The target is a DUF6879 domain-containing protein.

Target sequence: MGTPLTNEKFEDLLAAATSSAVHLELRDAYMADASFVAWLETGDVSTDANDEWWISTVGKAVSRGVDVRRARIVSEPLSDYTRWLWECTDSVNLTAGEQVRWLPRHRSAGLLTPPSDFWVFDSAVLVWNHFAGDGEWAGNEVTRDKSLVAQCSTAFAAVWQRAIDHGEYRPS

Starting minibinder sequence: EINLKELTIERKDGPLDNPTRYHFYDKDGKQQALLSLMLKAATLAKKDKDGKYRKEILRESEAKELIQ

This is the structural model for those sequences.
């Protein structure tokens, strides 16, 4: 069994952030969890303990003045997974204080993005999030390489500028 | 009426911003429940007798008993 790549922990990086935390998500599916599989049966979007932890943790960063942004590049028609995320965004991500935008993949022509999901903290720390082909977690990598940070920050900004604010996004 | 103690468990780790997941399989290899455990709380999705997942929030102690 492969050991996940480990360096600095996400929670510690978020707690140390002082100005910004931006996240680019590129997949149509990630790790299926208990709330997702229940949603498939009933449409239940109630928050769970993981959501409460997220709201508290990110909320602390936002309260310190950290600008937290999430851009999701998605294929339309939405997969079940991304439709579930879309339905939960108000009660989880927006409640936590994130700004969330959506970019349908067919509207992304001409944008250059890295191949993997990432976070950038304070325009200084880049965290790659790796996933296996089936969407399972495969680890992360942390780097402060100025060239990579700058390239990912530029890619995020370009996606963000074109992406649709969550309140205005009406997926198909 | 699924008895989780009789099922085979597979643990899949996640990052700190996602739960550790425990998949419960019957002897035919079909998933019957999924437990998402995050720090002090857990969410269980368990198939009922009609094969439909039902969601339940568990305390950490309850979840840990299921994955013993």
């Amino acid at each position: 069994m492969g050991t996940p790549l480990t360096n600095e922990k996400f929670e510690d990086l978020l707690a140390a952030a002082t100005s910004s935390a931006v996240h680019l998500e590129l997949r149509d599916a990630y790790m299926a969890d208990a709330s997702f599989v229940a949603w498939l049966e009933t449409g239940d979007v109630s928050t769970d303990a993981n959501d409460e932890w997220w709201i508290s943790t990110v909320g602390k960063a936002v309260s310190r003045g950290v600008d937290v942004r999430r851009a999701r590049i998605v294929s339309e028609p939405l997969s079940d997974y991304t439709r579930w995320l879309w339905e939960c965004t108000d009660s989880v991500n927006l409640t936590a204080g994130e700004q969330v935008r959506w970019l349908p993949r067919h509207r992304s022509a001409g944008l250059l993005t890295p191949p993997s999901d990432f976070w950038v903290f304070d325009s200084a720390v880049l965290v790659w999030n790796h996933f296996a082909g089936d969407g399972e977690w495969a680890g992360n990598e942390v780097t402060r390489d100025k060239s990579l940070v700058a390239q990912c920050s530029t890619a995020f900004a370009a996606v963000w500028q074109r992406a649709i604010d969550h309140g205005e996004y009406r997926p198909s | 009426e699924i008895n989780l103690k009789e099922l085979t468990i597979e643990r899949k780790d996640g990052p700190l911003d996602n739960p550790t997941r425990y998949h419960f399989y019957d002897k035919d290899g079909k998933q019957q429940a999924l437990l998402s455990l995050m720090l002090k709380a857990a969410t269980l999705a368990k198939k009922d007798k009609d094969g439909k997942y039902r969601k339940e929030i568990l305390r950490e102690s309850e979840a840990k008993e299921l994955i013993q």

All structures and effects on binding described here are inferred by computation, and none has been measured.

The first variant, K55I, replaces a lysine on the binder's fifth strand that hydrogen-bonds to target Ser35 and Ser46, including the Ser46 backbone, and rests against Ala38. It is predicted to bind worse, so the starting sequence remains the working design. No reliable bound arrangement emerges, but an isoleucine side chain cannot donate hydrogen bonds, which probably accounts for the loss.

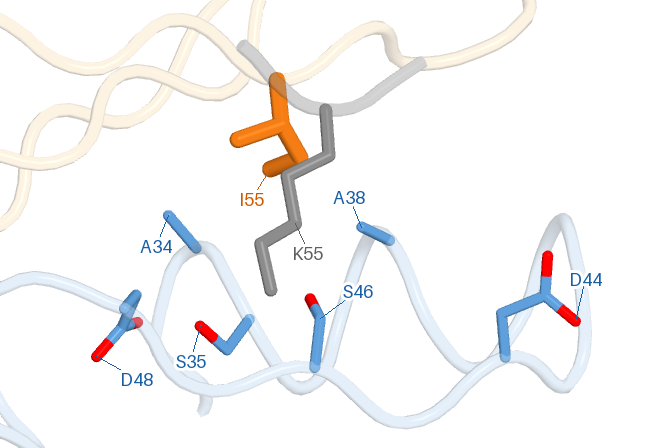
K55I, with the old side chain in gray, the new one in orange, and target residues including Ser35, Ala38 and Ser46 in blue. The close-ups each come from a single predicted structure, whose polar contacts are dashed; the text follows the consensus of the predictions, so the two can differ.

K12G removes a side chain on the binder's first strand that lies against target Glu136. Predicted binding is much weaker, and the binder cannot be placed with confidence. The loss of a positive charge beside the glutamate may matter, as may glycine's tendency to loosen a strand.

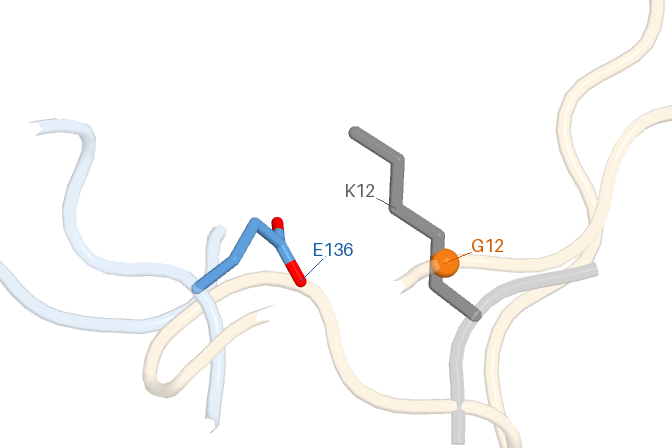
K12G beside target Glu136, with the variant laid onto the working design's pose.

I57L exchanges a fifth-strand isoleucine, in contact with target Asp48, for its isomer. The variant ranks about the same and is not kept. Leucine still meets Asp48, while binder Leu34 gains target Ala32 and binder Arg21 loses target Asp33. Either aliphatic shape seems adequate here.

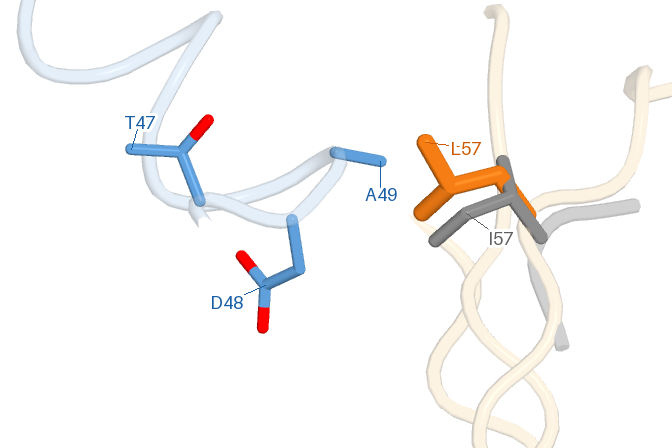
I57L near target Thr47, Asp48 and Ala49.

Y53R and I57F together alter the binder's fifth strand, where Tyr53 lies against target Val37 and Glu41, and Ile57 against target Asp48. The pair is predicted to destabilize the complex greatly, leaving no dependable model of the contacts. Arginine may cover the target helix less well than a ring does, or phenylalanine may be too bulky, but their effects cannot be separated.

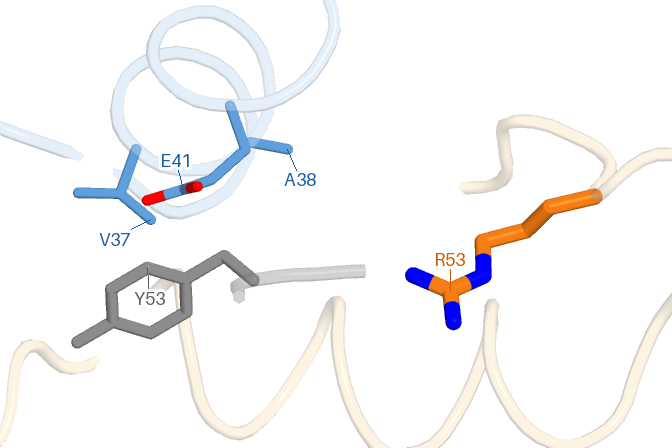
Y53R near target Val37, Ala38 and Glu41, with the variant superimposed on the working design's pose.

L37E puts a charge in place of a third-strand leucine that has no consistent contact with the target. This variant ranks far lower, and its placement is uncertain. Interface contacts do not explain the result. The leucine may instead support the binder's own fold, in surroundings that suit a carboxylate poorly.

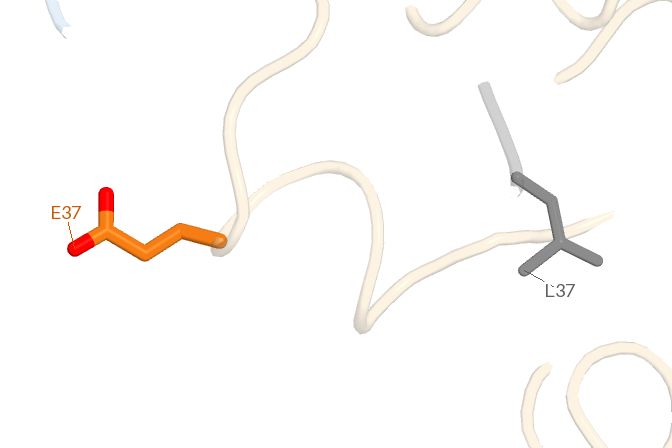
L37E laid onto the working design's pose, with no target residue near enough to draw.

The next variant combines L16M and S36N. Binder Leu16, in a loop, touches target Glu11 and Trp53, while binder Ser36, on the third strand, hydrogen-bonds to the backbone of target Ala34. The pair is predicted to strengthen binding, and both replacements enter the working design. The methionine lies against target Lys9. The asparagine keeps the backbone bond, fits against Ala34 and adds a hydrogen bond to target Asp33. Binder Arg21 gives up its contact with Asp33 and bonds to the backbone of target Ala32, a residue that binder Leu34 now also touches. Asparagine's longer polar reach is a plausible benefit, although neither replacement can be credited alone.

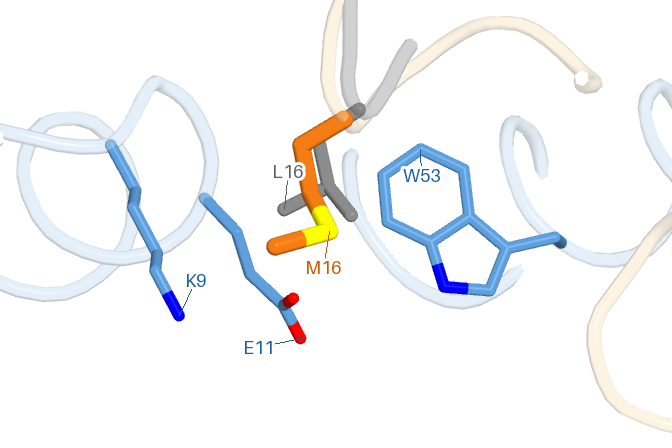
L16M with target Lys9, Glu11 and Trp53.

K55T puts a short polar residue in place of the binder lysine that bonds to target Ser35 and Ser46 and touches Ala38. Predicted binding is far weaker, with no trustworthy bound structure. Threonine can form hydrogen bonds but probably cannot span the distance. Together with K55I, this suggests a need for lysine's length and charged tip.

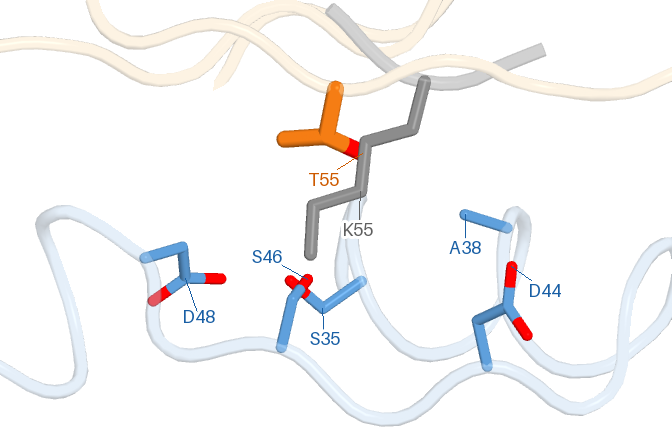
K55T among target Ser35, Ala38, Asp44, Ser46 and Asp48.

L39H changes a binder loop residue that only grazes target Trp53. It is predicted to stabilize the complex and is carried forward. The histidine both rests against Trp53 and hydrogen-bonds to it. A polar ring seems well matched to tryptophan, which offers a broad aromatic face and an NH group.

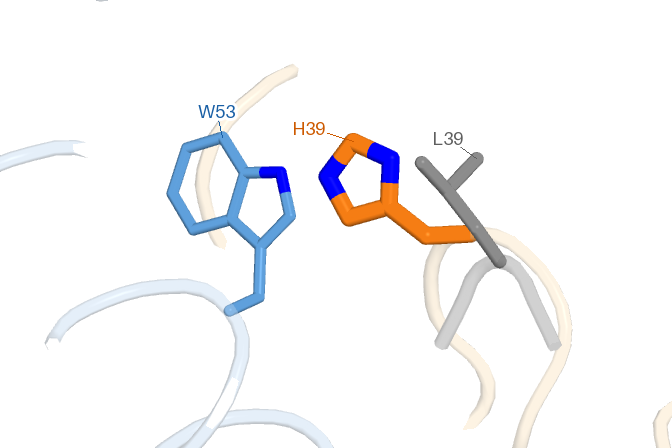
L39H beside target Trp53.

In N36Y, tyrosine replaces the binder asparagine that sits against target Ala34 and bonds to its backbone. The variant is predicted to bind much worse. Tyrosine nevertheless bonds to the backbone of target Ala32 and Asp33 and touches Asp33 and Ala34, while binder Met16 gains target Phe10. These contacts alone do not explain so large a loss, though the Ala34 bond is gone and the ring may strain a closely fitted site.

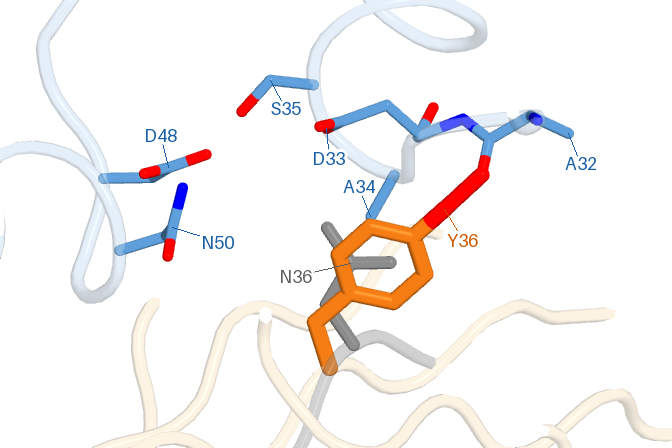
N36Y with target Ala32, Asp33, Ala34 and their neighbors.

D17F places an aromatic ring in a binder loop, where aspartate contacts target Phe10 and Trp53. Predicted binding is essentially unchanged, so the aspartate stays. Phenylalanine touches target Phe10, Trp53, Trp54 and Trp137, and its backbone bonds to target Asn50. Meanwhile, binder Arg21 and Asn36 gain contact with target Asp33, but the Arg21 bond and Leu34 contact with target Ala32 disappear. Gains in the aromatic patch may be offset by this rearrangement.

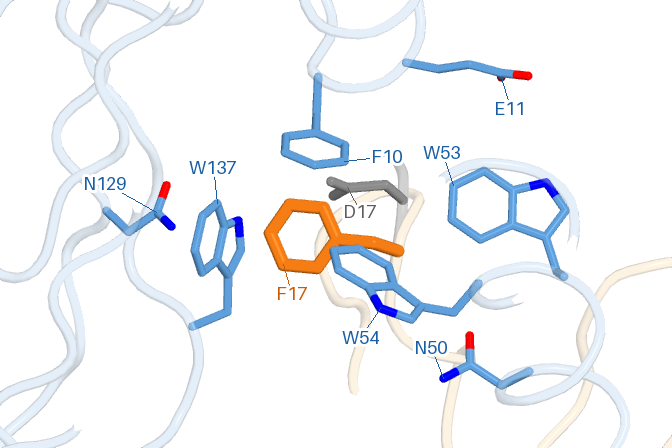
D17F among target residues including Phe10, Asn50, Trp53, Trp54 and Trp137.

P15G removes a proline from the same binder loop, where it lies against target Met31 and Trp137. The variant ranks higher and becomes the working design. Glycine retains only a faint contact with Trp137, so added packing at this position is not the reason. Release from proline's backbone constraint may let the loop settle more comfortably.

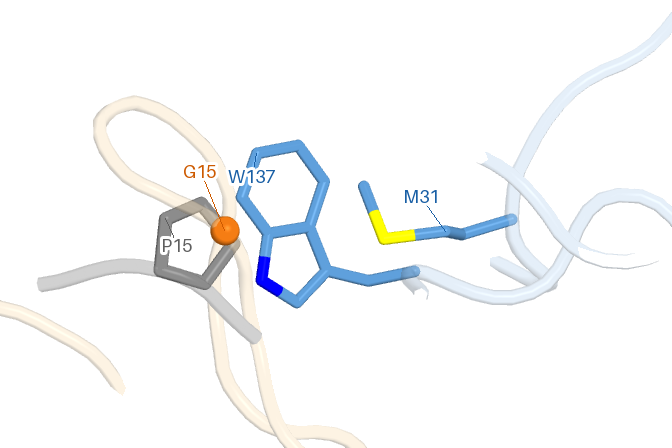
P15G near target Met31 and Trp137.

G14V adds a branched side chain to the adjacent binder glycine, which just brushes target Trp137. It is predicted to weaken binding sharply, even though valine makes fuller contact with that tryptophan. The loop may need backbone angles that glycine adopts easily and valine does not.

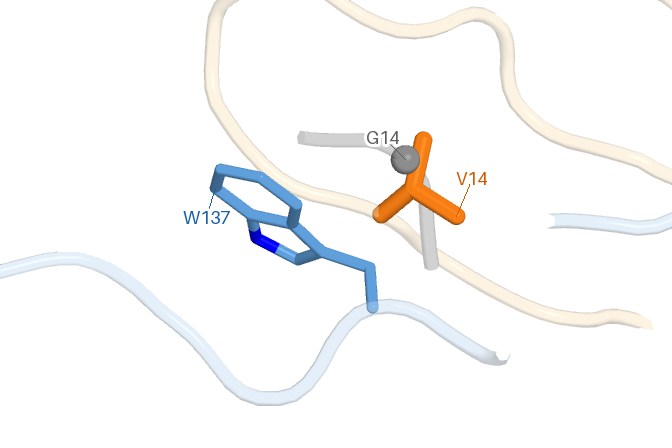
G14V beside target Trp137.

A45K and Y53N are introduced together. Binder Ala45, on the fourth strand, meets target Ala34, and binder Tyr53 covers target Val37 and Glu41. The variant ranks far lower and yields no convincing bound arrangement. Lysine could crowd the close approach between the alanines, and asparagine could leave the helix poorly covered; either or both may be responsible.

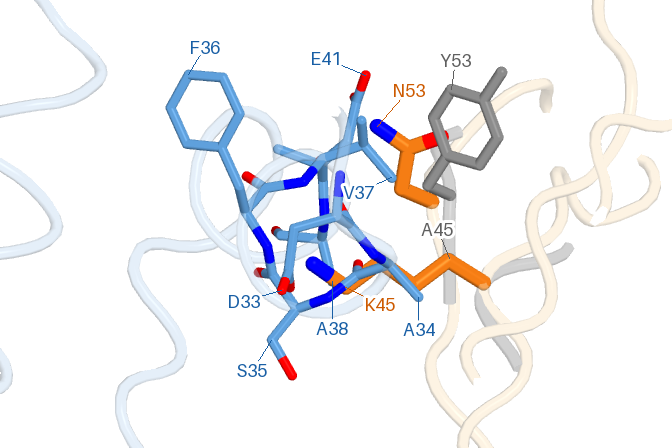
A45K and Y53N laid onto the working design's pose, near target residues including Ala34, Val37 and Glu41.

N36L substitutes a nonpolar side chain of similar size for the binder asparagine, which in the current working design bonds to target Asp33 and the Ala34 backbone. The replacement is predicted to destabilize the complex. Leucine touches both residues but bonds to neither. Binder Arg21 also loses its hold on target Ala32, and binder Leu34 loses target Val37. A hydrogen bond from binder His39 to target Trp53 and a salt bridge from binder Lys55 to target Asp44 appear, apparently without compensating. With the tyrosine result, this suggests that position 36 suits a compact, polar residue.

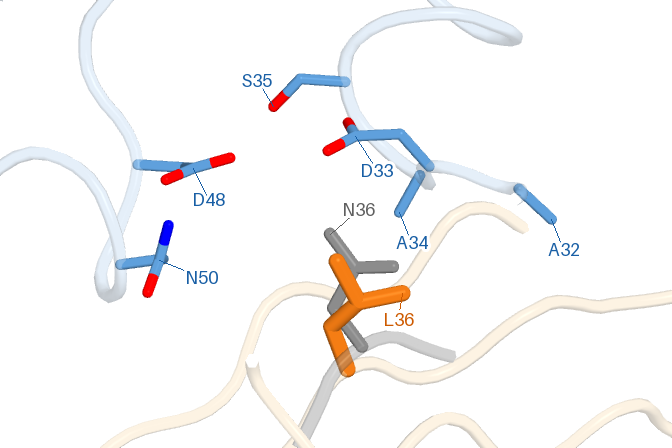
N36L with target Ala32, Asp33, Ala34 and surrounding residues.

L44I alters a fourth-strand leucine that makes only marginal contact with target Ala34. The variant is predicted to bind about equally well and is not adopted. Isoleucine remains just as peripheral, which may explain the tolerance. Binder Asp13 gains target Trp137, and binder Met16 gains target Leu5 and a backbone hydrogen bond to target Asn140, without evident benefit.

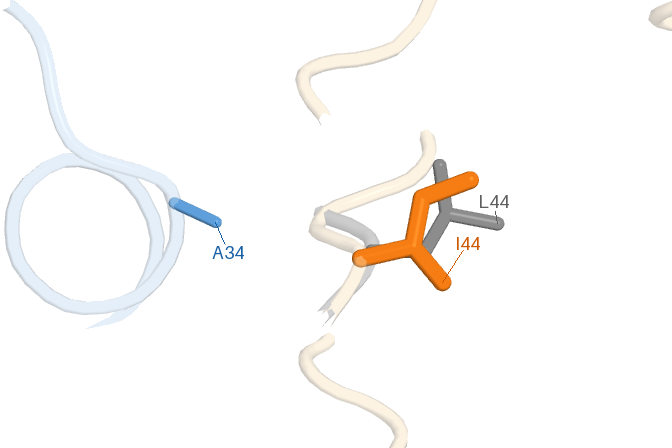
L44I near target Ala34.

A41R lengthens a fourth-strand alanine that sits against target Ala49. Predicted binding is much weaker. Arginine forms a salt bridge with target Glu52, and binder Asp13 gains target Trp137, but the Ala49 contact is lost. An ion pair that is probably exposed to water may be poor compensation for a snug fit between small residues.

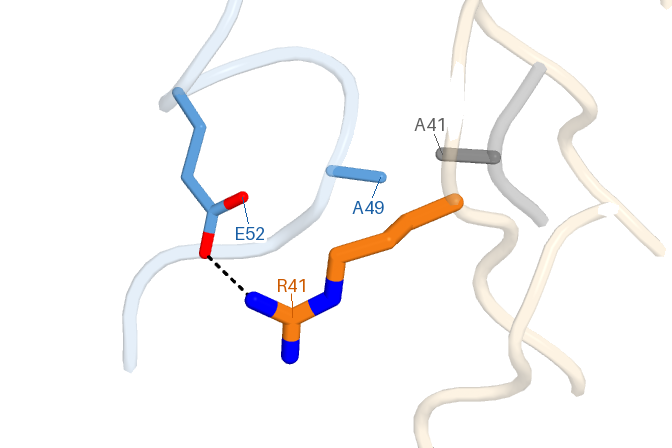
A41R with target Ala49 and Glu52.

L44Y and Y53Q replace, respectively, the binder leucine that skims target Ala34 and the binder tyrosine lying on target Val37 and Glu41. The pair is predicted to bind far worse, and its contacts cannot be assigned reliably. Every variant lacking Tyr53 fares badly, which suggests that the ring matters, but each carries another replacement. Here the added bulk at position 44 could also contribute.

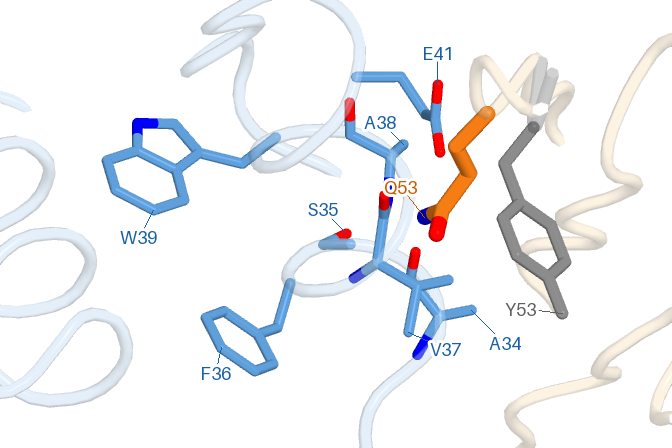
Y53Q superimposed on the working design's pose, near target residues including Val37, Ala38 and Glu41.

The best design overall carries P15G, L16M, S36N and L39H. It ranks far higher than the starting design, and its interface is predicted with confidence.

Final sequence: EINLKELTIERKDGGMDNPTRYHFYDKDGKQQALLNLMHKAATLAKKDKDGKYRKEILRESEAKELIQ

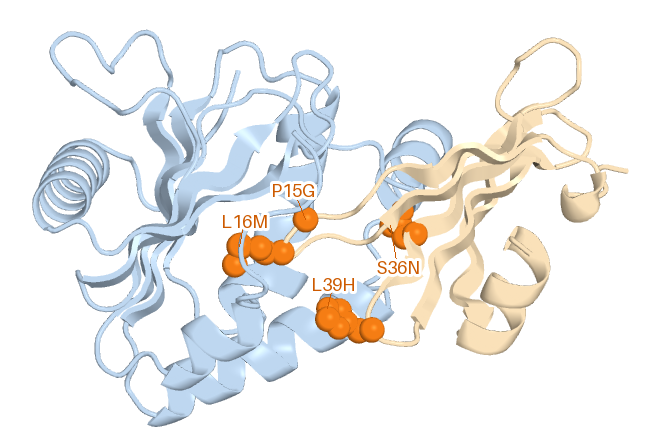
The whole final complex, with the target in pale blue, the binder in pale orange and the side chains that differ from the start as orange spheres.

The predictions favor a binder whose strands fit closely against the target from Met31 to Glu41. Binder position 36 does best with a compact polar side chain, with asparagine bonding to target Asp33 and the Ala34 backbone. Position 55 favors lysine, long enough to reach target Ser35 and Ser46. Binder Leu34 and Tyr53 cover target Val37, and small residues at binder positions 41 and 45 fit against target Ala49 and Ala34, although the evidence for positions 45 and 53 comes only from paired replacements. Binder Lys12 and Arg21 supply positive charge beside target Glu136.

In the binder's loops, the predictions favor histidine at position 39 against target Trp53, and glycine at positions 14 and 15. Binder Met16, introduced alongside Asn36, ends up against target Lys9, Phe10, Val127 and Asn140. Exchanges between leucine and isoleucine at positions 44 and 57 are tolerated, as is phenylalanine at 17, but bring no predicted gain. The changes to avoid in the binder are shortening Lys55, stripping Lys12 to glycine, placing a bulky or nonpolar residue at 36, enlarging Gly14 or Ala41, putting an acidic residue at 37 and, probably, removing the ring at 53.